# Lecture notes: a nanobody against a phage glutaredoxin-related protein

Target, a glutaredoxin-related protein from unclassified Caudoviricetes (possibly one domain of it): MFKIYGRNGCSSCVQAKALLESKGIPLEYLSIGKDYDLQKFMSFNPSHKTFPLITRVVEGVEKYVGGLTELKEILK

Starting binder, a nanobody of 114 residues: QVQLVESGGGLVQAGGSLRLSCAASGSISIDNIVGWYRQAPGKQRELVAAIVGDNLTYYADSVKGRFTLSRDNAKNTVYLQMNSLKPEDTAVYYCNVELDESYWGQGTQVTVSS

A model of the two together, with the target as the first chain:
Amino acid sequence: MFKIYGRNGCSSCVQAKALLESKGIPLEYLSIGKDYDLQKFMSFNPSHKTFPLITRVVEGVEKYVGGLTELKEILK
Amino acid sequence: QVQLVESGGGLVQAGGSLRLSCAASGSISIDNIVGWYRQAPGKQRELVAAIVGDNLTYYADSVKGRFTLSRDNAKNTVYLQMNSLKPEDTAVYYCNVELDESYWGQGTQVTVSS
Repeated sequence: MFKIYGRNGCSSCVQAKALLESKGIPLEYLSIGKDYDLQKFMSFNPSHKTFPLITRVVEGVEKYVGGLTELKEILK
Repeated sequence: QVQLVESGGGLVQAGGSLRLSCAASGSISIDNIVGWYRQAPGKQRELVAAIVGDNLTYYADSVKGRFTLSRDNAKNTVYLQMNSLKPEDTAVYYCNVELDESYWGQGTQVTVSS
């Protein structure tokens, strides 16, 4: 399962969601200010300041993946 | 094209205050995350605080409760109010935004004497 940490008006966030949906991969889409805060976002990688931020949950452990580019690379 | 200019640094006694400004020239959006980083001599650059939107903020544990971010969207400027300053806050402070590439200011020196 993947988590997409996104925002309103983010085309790359929409693309990440669509990519996972097209492959039938379980996902959770989260919106900043509604579902999580900037503290959570920055906790994964202090150098990652673009949307989306993507994580993968395996056996209850959430691991940082990156952004849309890194997601595409994983799913090749 | 984006240029970031930090200002407001200086020499201050421990317990004092400074207000840093990060003025942007060029197109940045309220939806971009603006970060303040600092680098002390011989140390890695570290994230201190960040803001997105009007009031969605992050603070590192070492500055939480002492530093406050705000922004003036009309002036395209983000402010870092630094209170109760300590010698360990001594560093060059940089603002940064990630867009098509990474944009950094030149930095502003903050020196806190005991």

Both chains are numbered sequentially from the first residue shown. Glutaredoxins are small proteins best known for thiol-disulfide redox chemistry.

Nothing here is measured in the lab: the structures are computed, and each effect is called from how well a structure prediction model rates the interface.

## The site

The binder sits over a target surface built from a helix (Leu38, Gln39, Phe41, Met42) and nearby loops (Arg7, Ile32, Gly33, Pro46, Lys49, Phe51). It is largely hydrophobic, with two basic residues, Arg7 and Lys49.

In the starting model, the binder's CDR1 places Asp31 against target Arg7 and Ile33 against Leu38, Phe41, Lys49 and Phe51. In CDR2, Val52 touches Leu38, Leu56 covers Ile32 and Gly33, and Tyr58 lies on Leu38, Gln39 and Met42. From the framework, Tyr37 hydrogen-bonds to Lys49 and to the backbone of Pro46, while Leu47 meets Met42 and Pro46. In CDR3, Asn96 hydrogen-bonds to Lys49 and Glu98 forms a salt bridge with it.

Each mutant below is compared with the current lead, which at first is the starting binder.

## p.Ile33Glu

This CDR1 substitution ranks far worse, so the current lead stays. Ile33 is in contact with target Leu38, Phe41, Lys49 and Phe51. With glutamate the model no longer settles on a trustworthy placement, so no new contacts can be read. A likely reason is that a charged side chain suits this mostly hydrophobic patch poorly, even with Lys49 nearby.

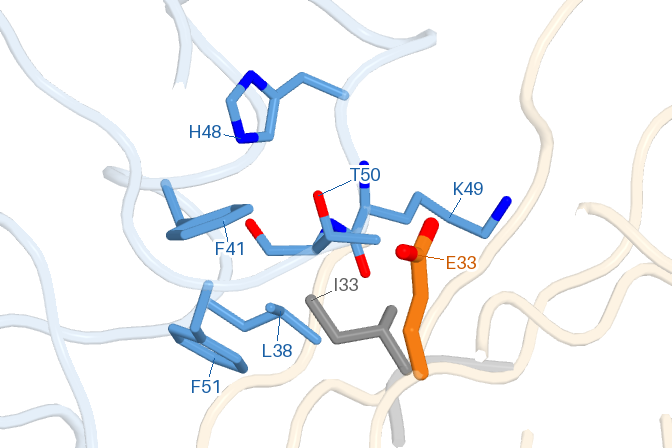
Close-up of p.Ile33Glu laid onto the earlier design's pose, with the old side chain gray, the new one orange and target residues including Leu38, Phe41, Lys49 and Phe51 blue. Each close-up shows one of several predicted models, with close polar atoms joined by dashes; only those that persist from model to model count as bonds in the text.

## p.Leu56Arg

Predicted affinity decreases sharply with this CDR2 substitution, and the lead is kept. Leu56 lies against target Ile32 and Gly33, and the mutant's position is too uncertain to interpret. Arginine is longer and positively charged, which probably fits poorly where leucine met a hydrophobic side chain and a glycine.

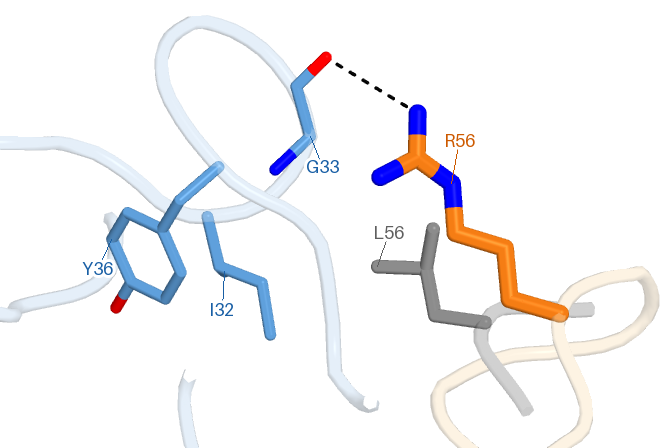
Close-up of p.Leu56Arg with target residues Ile32, Gly33 and Tyr36.

## p.Ala50Leu

The substitution is predicted to be strongly harmful and is not carried forward. Ala50, in CDR2, only grazes target Leu38. The leucine mutant has no reliable modelled interface. Leucine is hydrophobic, like its surroundings, so polarity is an unlikely culprit; its extra bulk may be the problem.

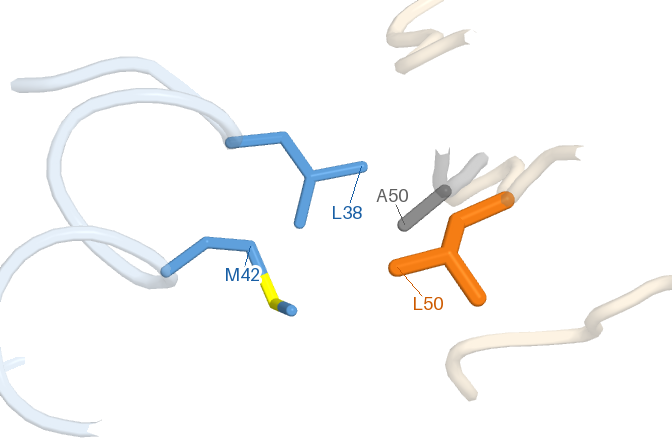
Close-up of p.Ala50Leu with target residues Leu38 and Met42.

## p.Leu56Ile

This mutant ranks worse, though not by the large margin seen with arginine at the same position. The lead still has Leu56 against target Ile32 and Gly33. Isoleucine is equally hydrophobic but branches differently, so side-chain shape may matter here. The model's placement is again too unsure to show which contacts change.

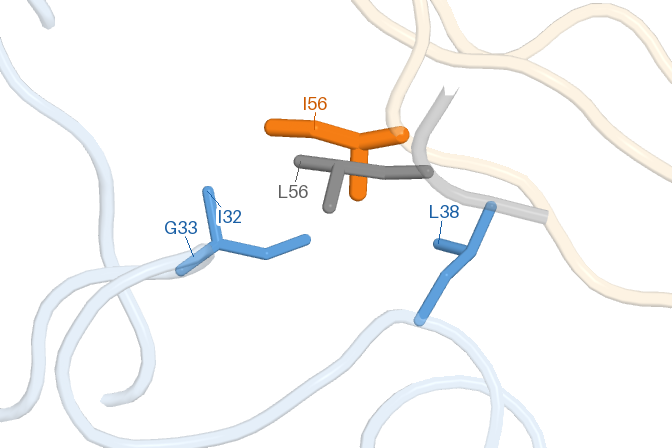
Close-up of p.Leu56Ile with target residues Ile32, Gly33 and Leu38.

## p.Asp31Asn/p.Ile51Tyr

Together these substitutions rank far worse, and neither is kept. In the lead, Asp31 in CDR1 touches target Arg7, while Ile51 in CDR2 makes only slight contact with Leu38. Asparagine removes a negative charge facing a positive one, and tyrosine adds bulk at position 51. Either could contribute; the pair cannot say which, and the mutant gives no dependable contacts.

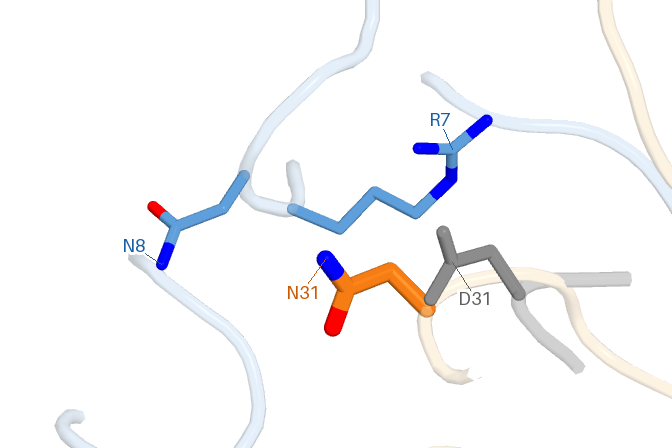
Close-up of p.Asp31Asn with target residues Arg7 and Asn8.

## p.Val52Tyr

Predicted affinity increases, and this mutant becomes the current lead. Val52, in CDR2, reaches only target Leu38. Tyr52 keeps that contact and adds Arg7, Ile32 and Phe51, while neighboring Leu56 gives up Gly33. The larger aromatic side chain probably helps by covering more of the surface.

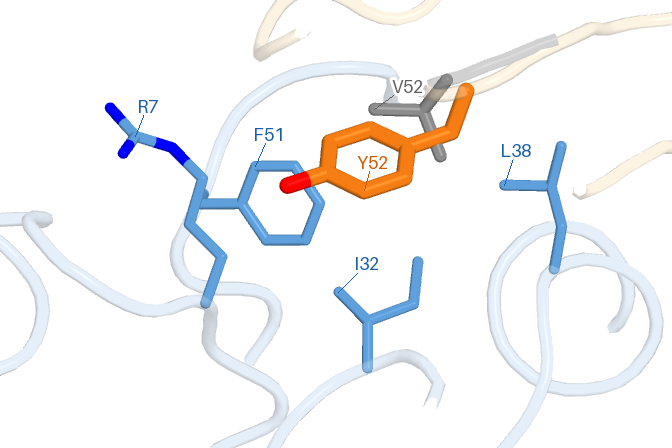
Close-up of p.Val52Tyr with target residues Arg7, Ile32, Leu38 and Phe51.

## p.Tyr52Val/p.Tyr58Asp

The double mutant ranks far worse, so Tyr52 and Tyr58 both remain in the lead. Tyr52 spans target Arg7, Ile32, Leu38 and Phe51; Tyr58 lies on Leu38, Gln39 and Met42. Valine returns position 52 to its starting residue, and aspartate puts a charge beside two hydrophobic side chains. Their shares of the loss cannot be separated, and the predicted pose is not firm enough to help.

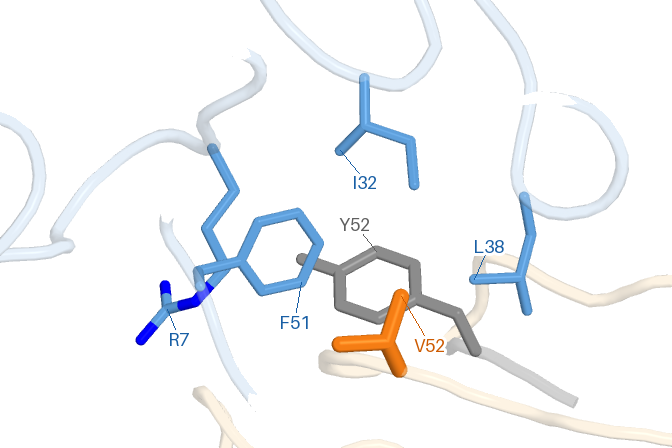
Close-up of p.Tyr52Val with target residues Arg7, Ile32, Leu38 and Phe51.

## p.Asn55Gly

This CDR2 substitution is predicted to be strongly harmful, and the lead does not change. Yet Asn55 has no steady contact with the target to lose. The contacts therefore don't explain the result, and the mutant's own model is too uncertain to add a clue.

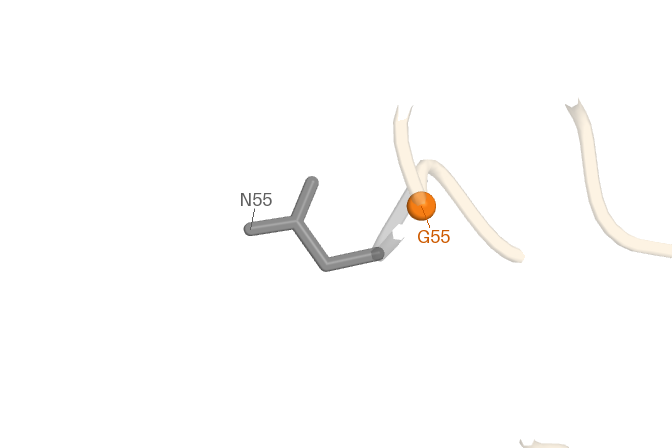
Close-up of p.Asn55Gly laid onto the earlier design's pose, with no target residue close enough to be drawn.

## p.Gly35Asp

Predicted affinity decreases sharply, and Gly35 stays. This CDR1 glycine just brushes target Lys49. Opposite charges alone might have favored aspartate near a lysine, so the added size or the need to bury a charge may outweigh that attraction. No confident set of contacts is available to test the idea.

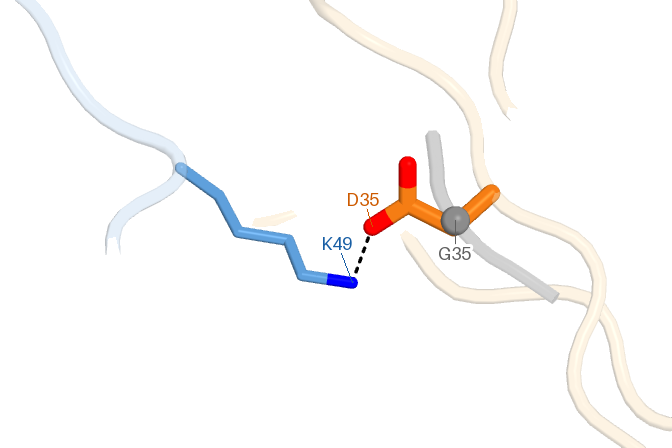
Close-up of p.Gly35Asp with target residue Lys49.

## p.Tyr52Phe/p.Tyr59Trp

The pair is predicted to be harmless: it ranks about level with the lead, which is retained. Phe52 keeps all four of Tyr52's partners, target Arg7, Ile32, Leu38 and Phe51. At position 59, also in CDR2, tyrosine has only a light touch on Gln39, whereas Trp59 hydrogen-bonds to it through the binder's backbone. An aromatic ring at 52 seems to be enough without the hydroxyl, although a small effect could be masked by the change at 59.

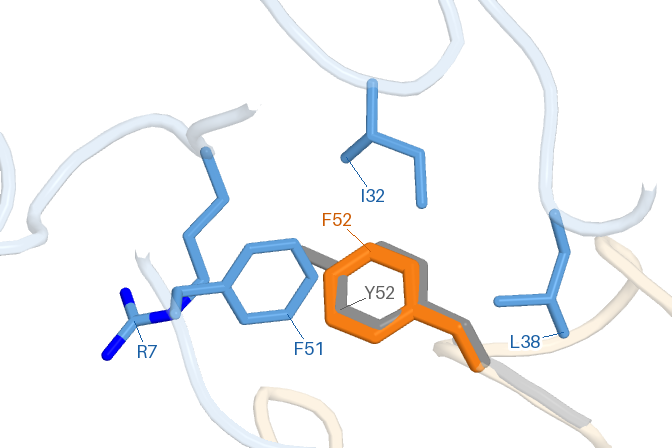
Close-up of p.Tyr52Phe with target residues Arg7, Ile32, Leu38 and Phe51.

## p.Tyr52Ile

On its own, this substitution ranks far worse, and Tyr52 is kept. Ile52 still meets target Leu38 and Phe51 but loses Arg7 and Ile32. Leu56 also loses Ile32, while Tyr37 gains contact with Lys49. Isoleucine is hydrophobic but smaller and not aromatic, so it probably cannot cover the same area.

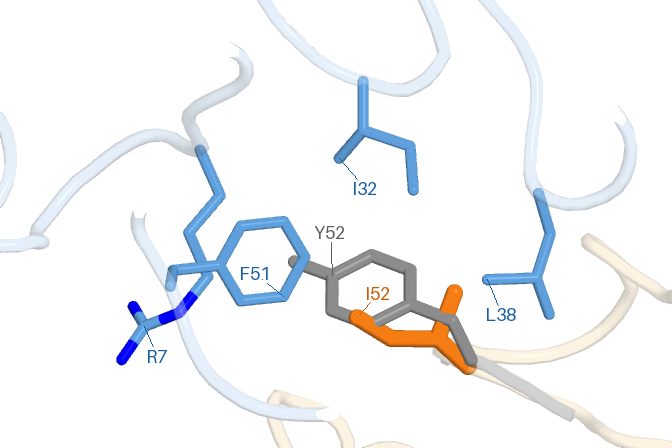
Close-up of p.Tyr52Ile with target residues Arg7, Ile32, Leu38 and Phe51.

## p.Tyr58Ala

This mutant ranks better and becomes the current lead, now carrying Tyr52 and Ala58. Surprisingly, the much smaller alanine is still listed against the same target residues as Tyr58: Leu38, Gln39 and Met42. The contacts show that the large side chain isn't needed to reach them, but not why its removal is predicted to help.

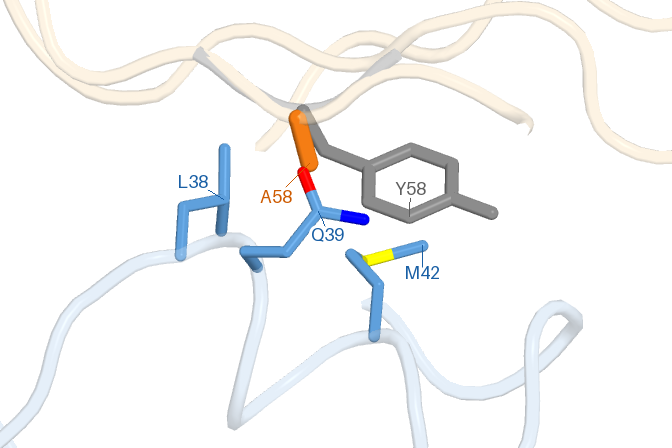
Close-up of p.Tyr58Ala with target residues Leu38, Gln39 and Met42.

## p.Val34Ile/p.Thr57Phe

Together these are predicted to be harmless, with no clear gain, so the lead keeps Val34 and Thr57. Val34, in CDR1, has no steady target contact, and Ile34 merely skims Lys49. In CDR2, Thr57 and Phe57 alike make only marginal contact with Leu38 and Gln39. More hydrophobic bulk at these edges adds little contact, which fits the flat result.

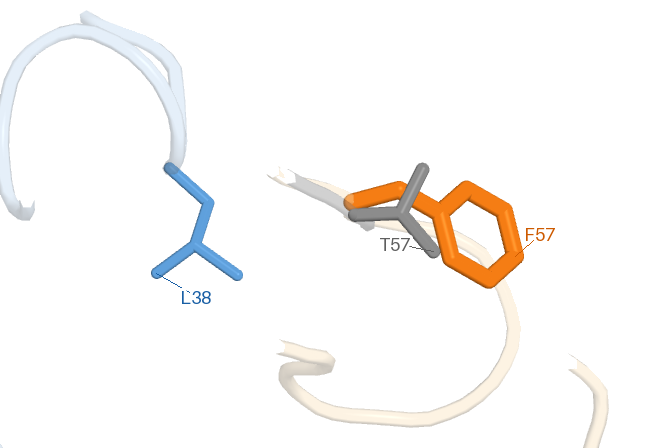
Close-up of p.Thr57Phe with target residue Leu38.

## p.Gly35Ala

Predicted affinity is essentially unchanged, and the lead keeps its glycine. Where Gly35 only brushes target Lys49, Ala35 rests against it more fully. That extra contact brings no evident benefit. Unlike aspartate, alanine is small and uncharged, which may be why this position accepts it.

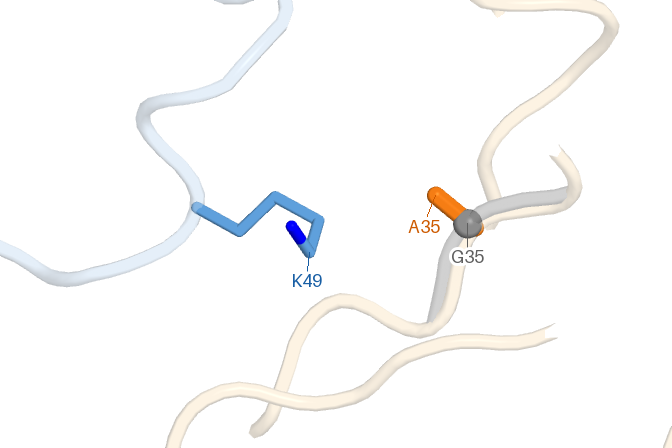
Close-up of p.Gly35Ala with target residue Lys49.

## p.Tyr59Phe/p.Glu101Arg

The double mutant ranks better, and both substitutions enter the current lead. In CDR2, residue 59 hydrogen-bonds to target Gln39 through its backbone, with tyrosine or phenylalanine alike. In CDR3, neither Glu101 nor Arg101 has a steady target contact. The listed contacts thus leave the gain unexplained, and it cannot be assigned to either substitution.

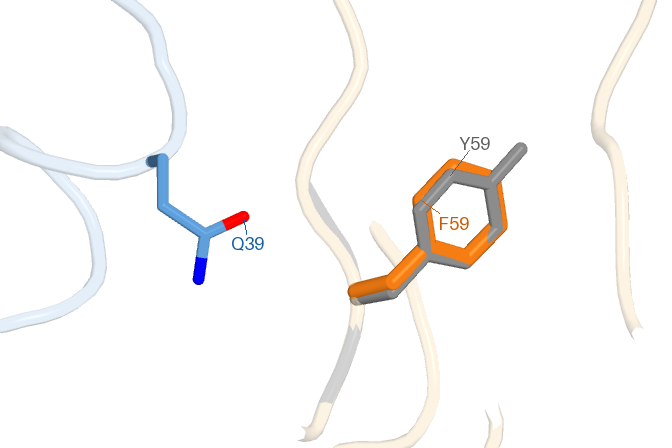
Close-up of p.Tyr59Phe with target residue Gln39.

## p.Asp31Glu

This substitution is predicted to be harmless, ranking about the same, so the lead keeps Asp31. Both acids touch target Arg7 and form a salt bridge with it. The retained negative charge likely accounts for the similar result, with the slightly longer side chain making little difference.

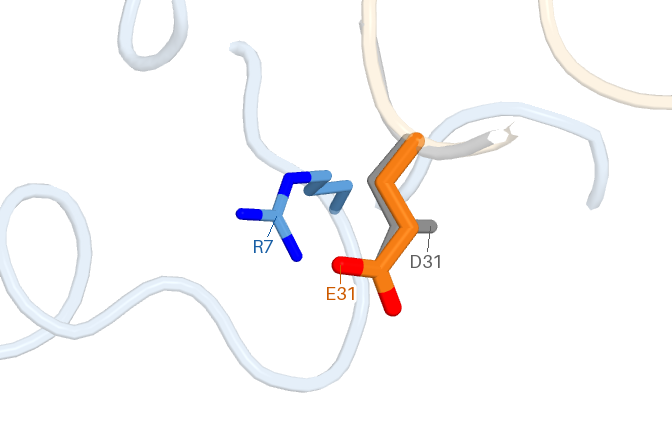
Close-up of p.Asp31Glu with target residue Arg7.

## The best design

The overall best is the lead carrying p.Val52Tyr/p.Tyr58Ala/p.Tyr59Phe/p.Glu101Arg. It ranks far better than the starting binder, and its interface is modelled with confidence.

Final binder: QVQLVESGGGLVQAGGSLRLSCAASGSISIDNIVGWYRQAPGKQRELVAAIYGDNLTAFADSVKGRFTLSRDNAKNTVYLQMNSLKPEDTAVYYCNVELDRSYWGQGTQVTVSS

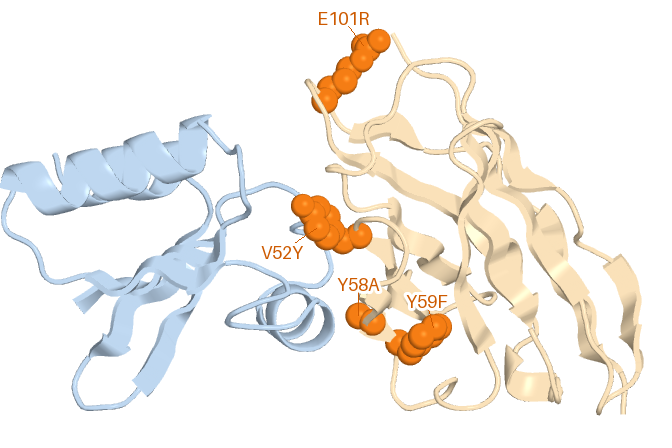
The whole final complex, with the target pale blue, the binder pale orange and the side chains that differ from the start shown as orange spheres.

## What this target wants from a binder

The predictions favor a binder that covers the hydrophobic surface and answers its two basic residues with acids.

Position 52 is the clearest lesson. Tyrosine reaches target Arg7, Ile32, Leu38 and Phe51; valine ranks lower and isoleucine far lower. Phenylalanine appears to serve as well, though it was tried only alongside p.Tyr59Trp. Choose a large aromatic here.

Keep isoleucine at 33, facing Leu38, Phe41, Lys49 and Phe51, and avoid glutamate. Keep leucine at 56, near Ile32: isoleucine is predicted to be worse and arginine much worse.

Not every position wants bulk. Alanine is favored over tyrosine at 58 and over leucine at 50. At 35, glycine and alanine rank alike, while aspartate is harmful. Aspartate at 58 remains unresolved, because it was tried only with the loss of Tyr52.

At 31, use an acid to pair with Arg7; aspartate and glutamate look interchangeable. The poor result with asparagine fits this, but came with a second substitution. Glu98 pairs with Lys49 in the same way, and Tyr37, Leu47 and Asn96 also hold modelled contacts. None of these four was varied, so their importance is inferred from the contacts alone.

Finally, contacts are not the whole story. Asn55 is best left alone despite having no steady contact, and the gain from p.Tyr59Phe/p.Glu101Arg still lacks an explanation.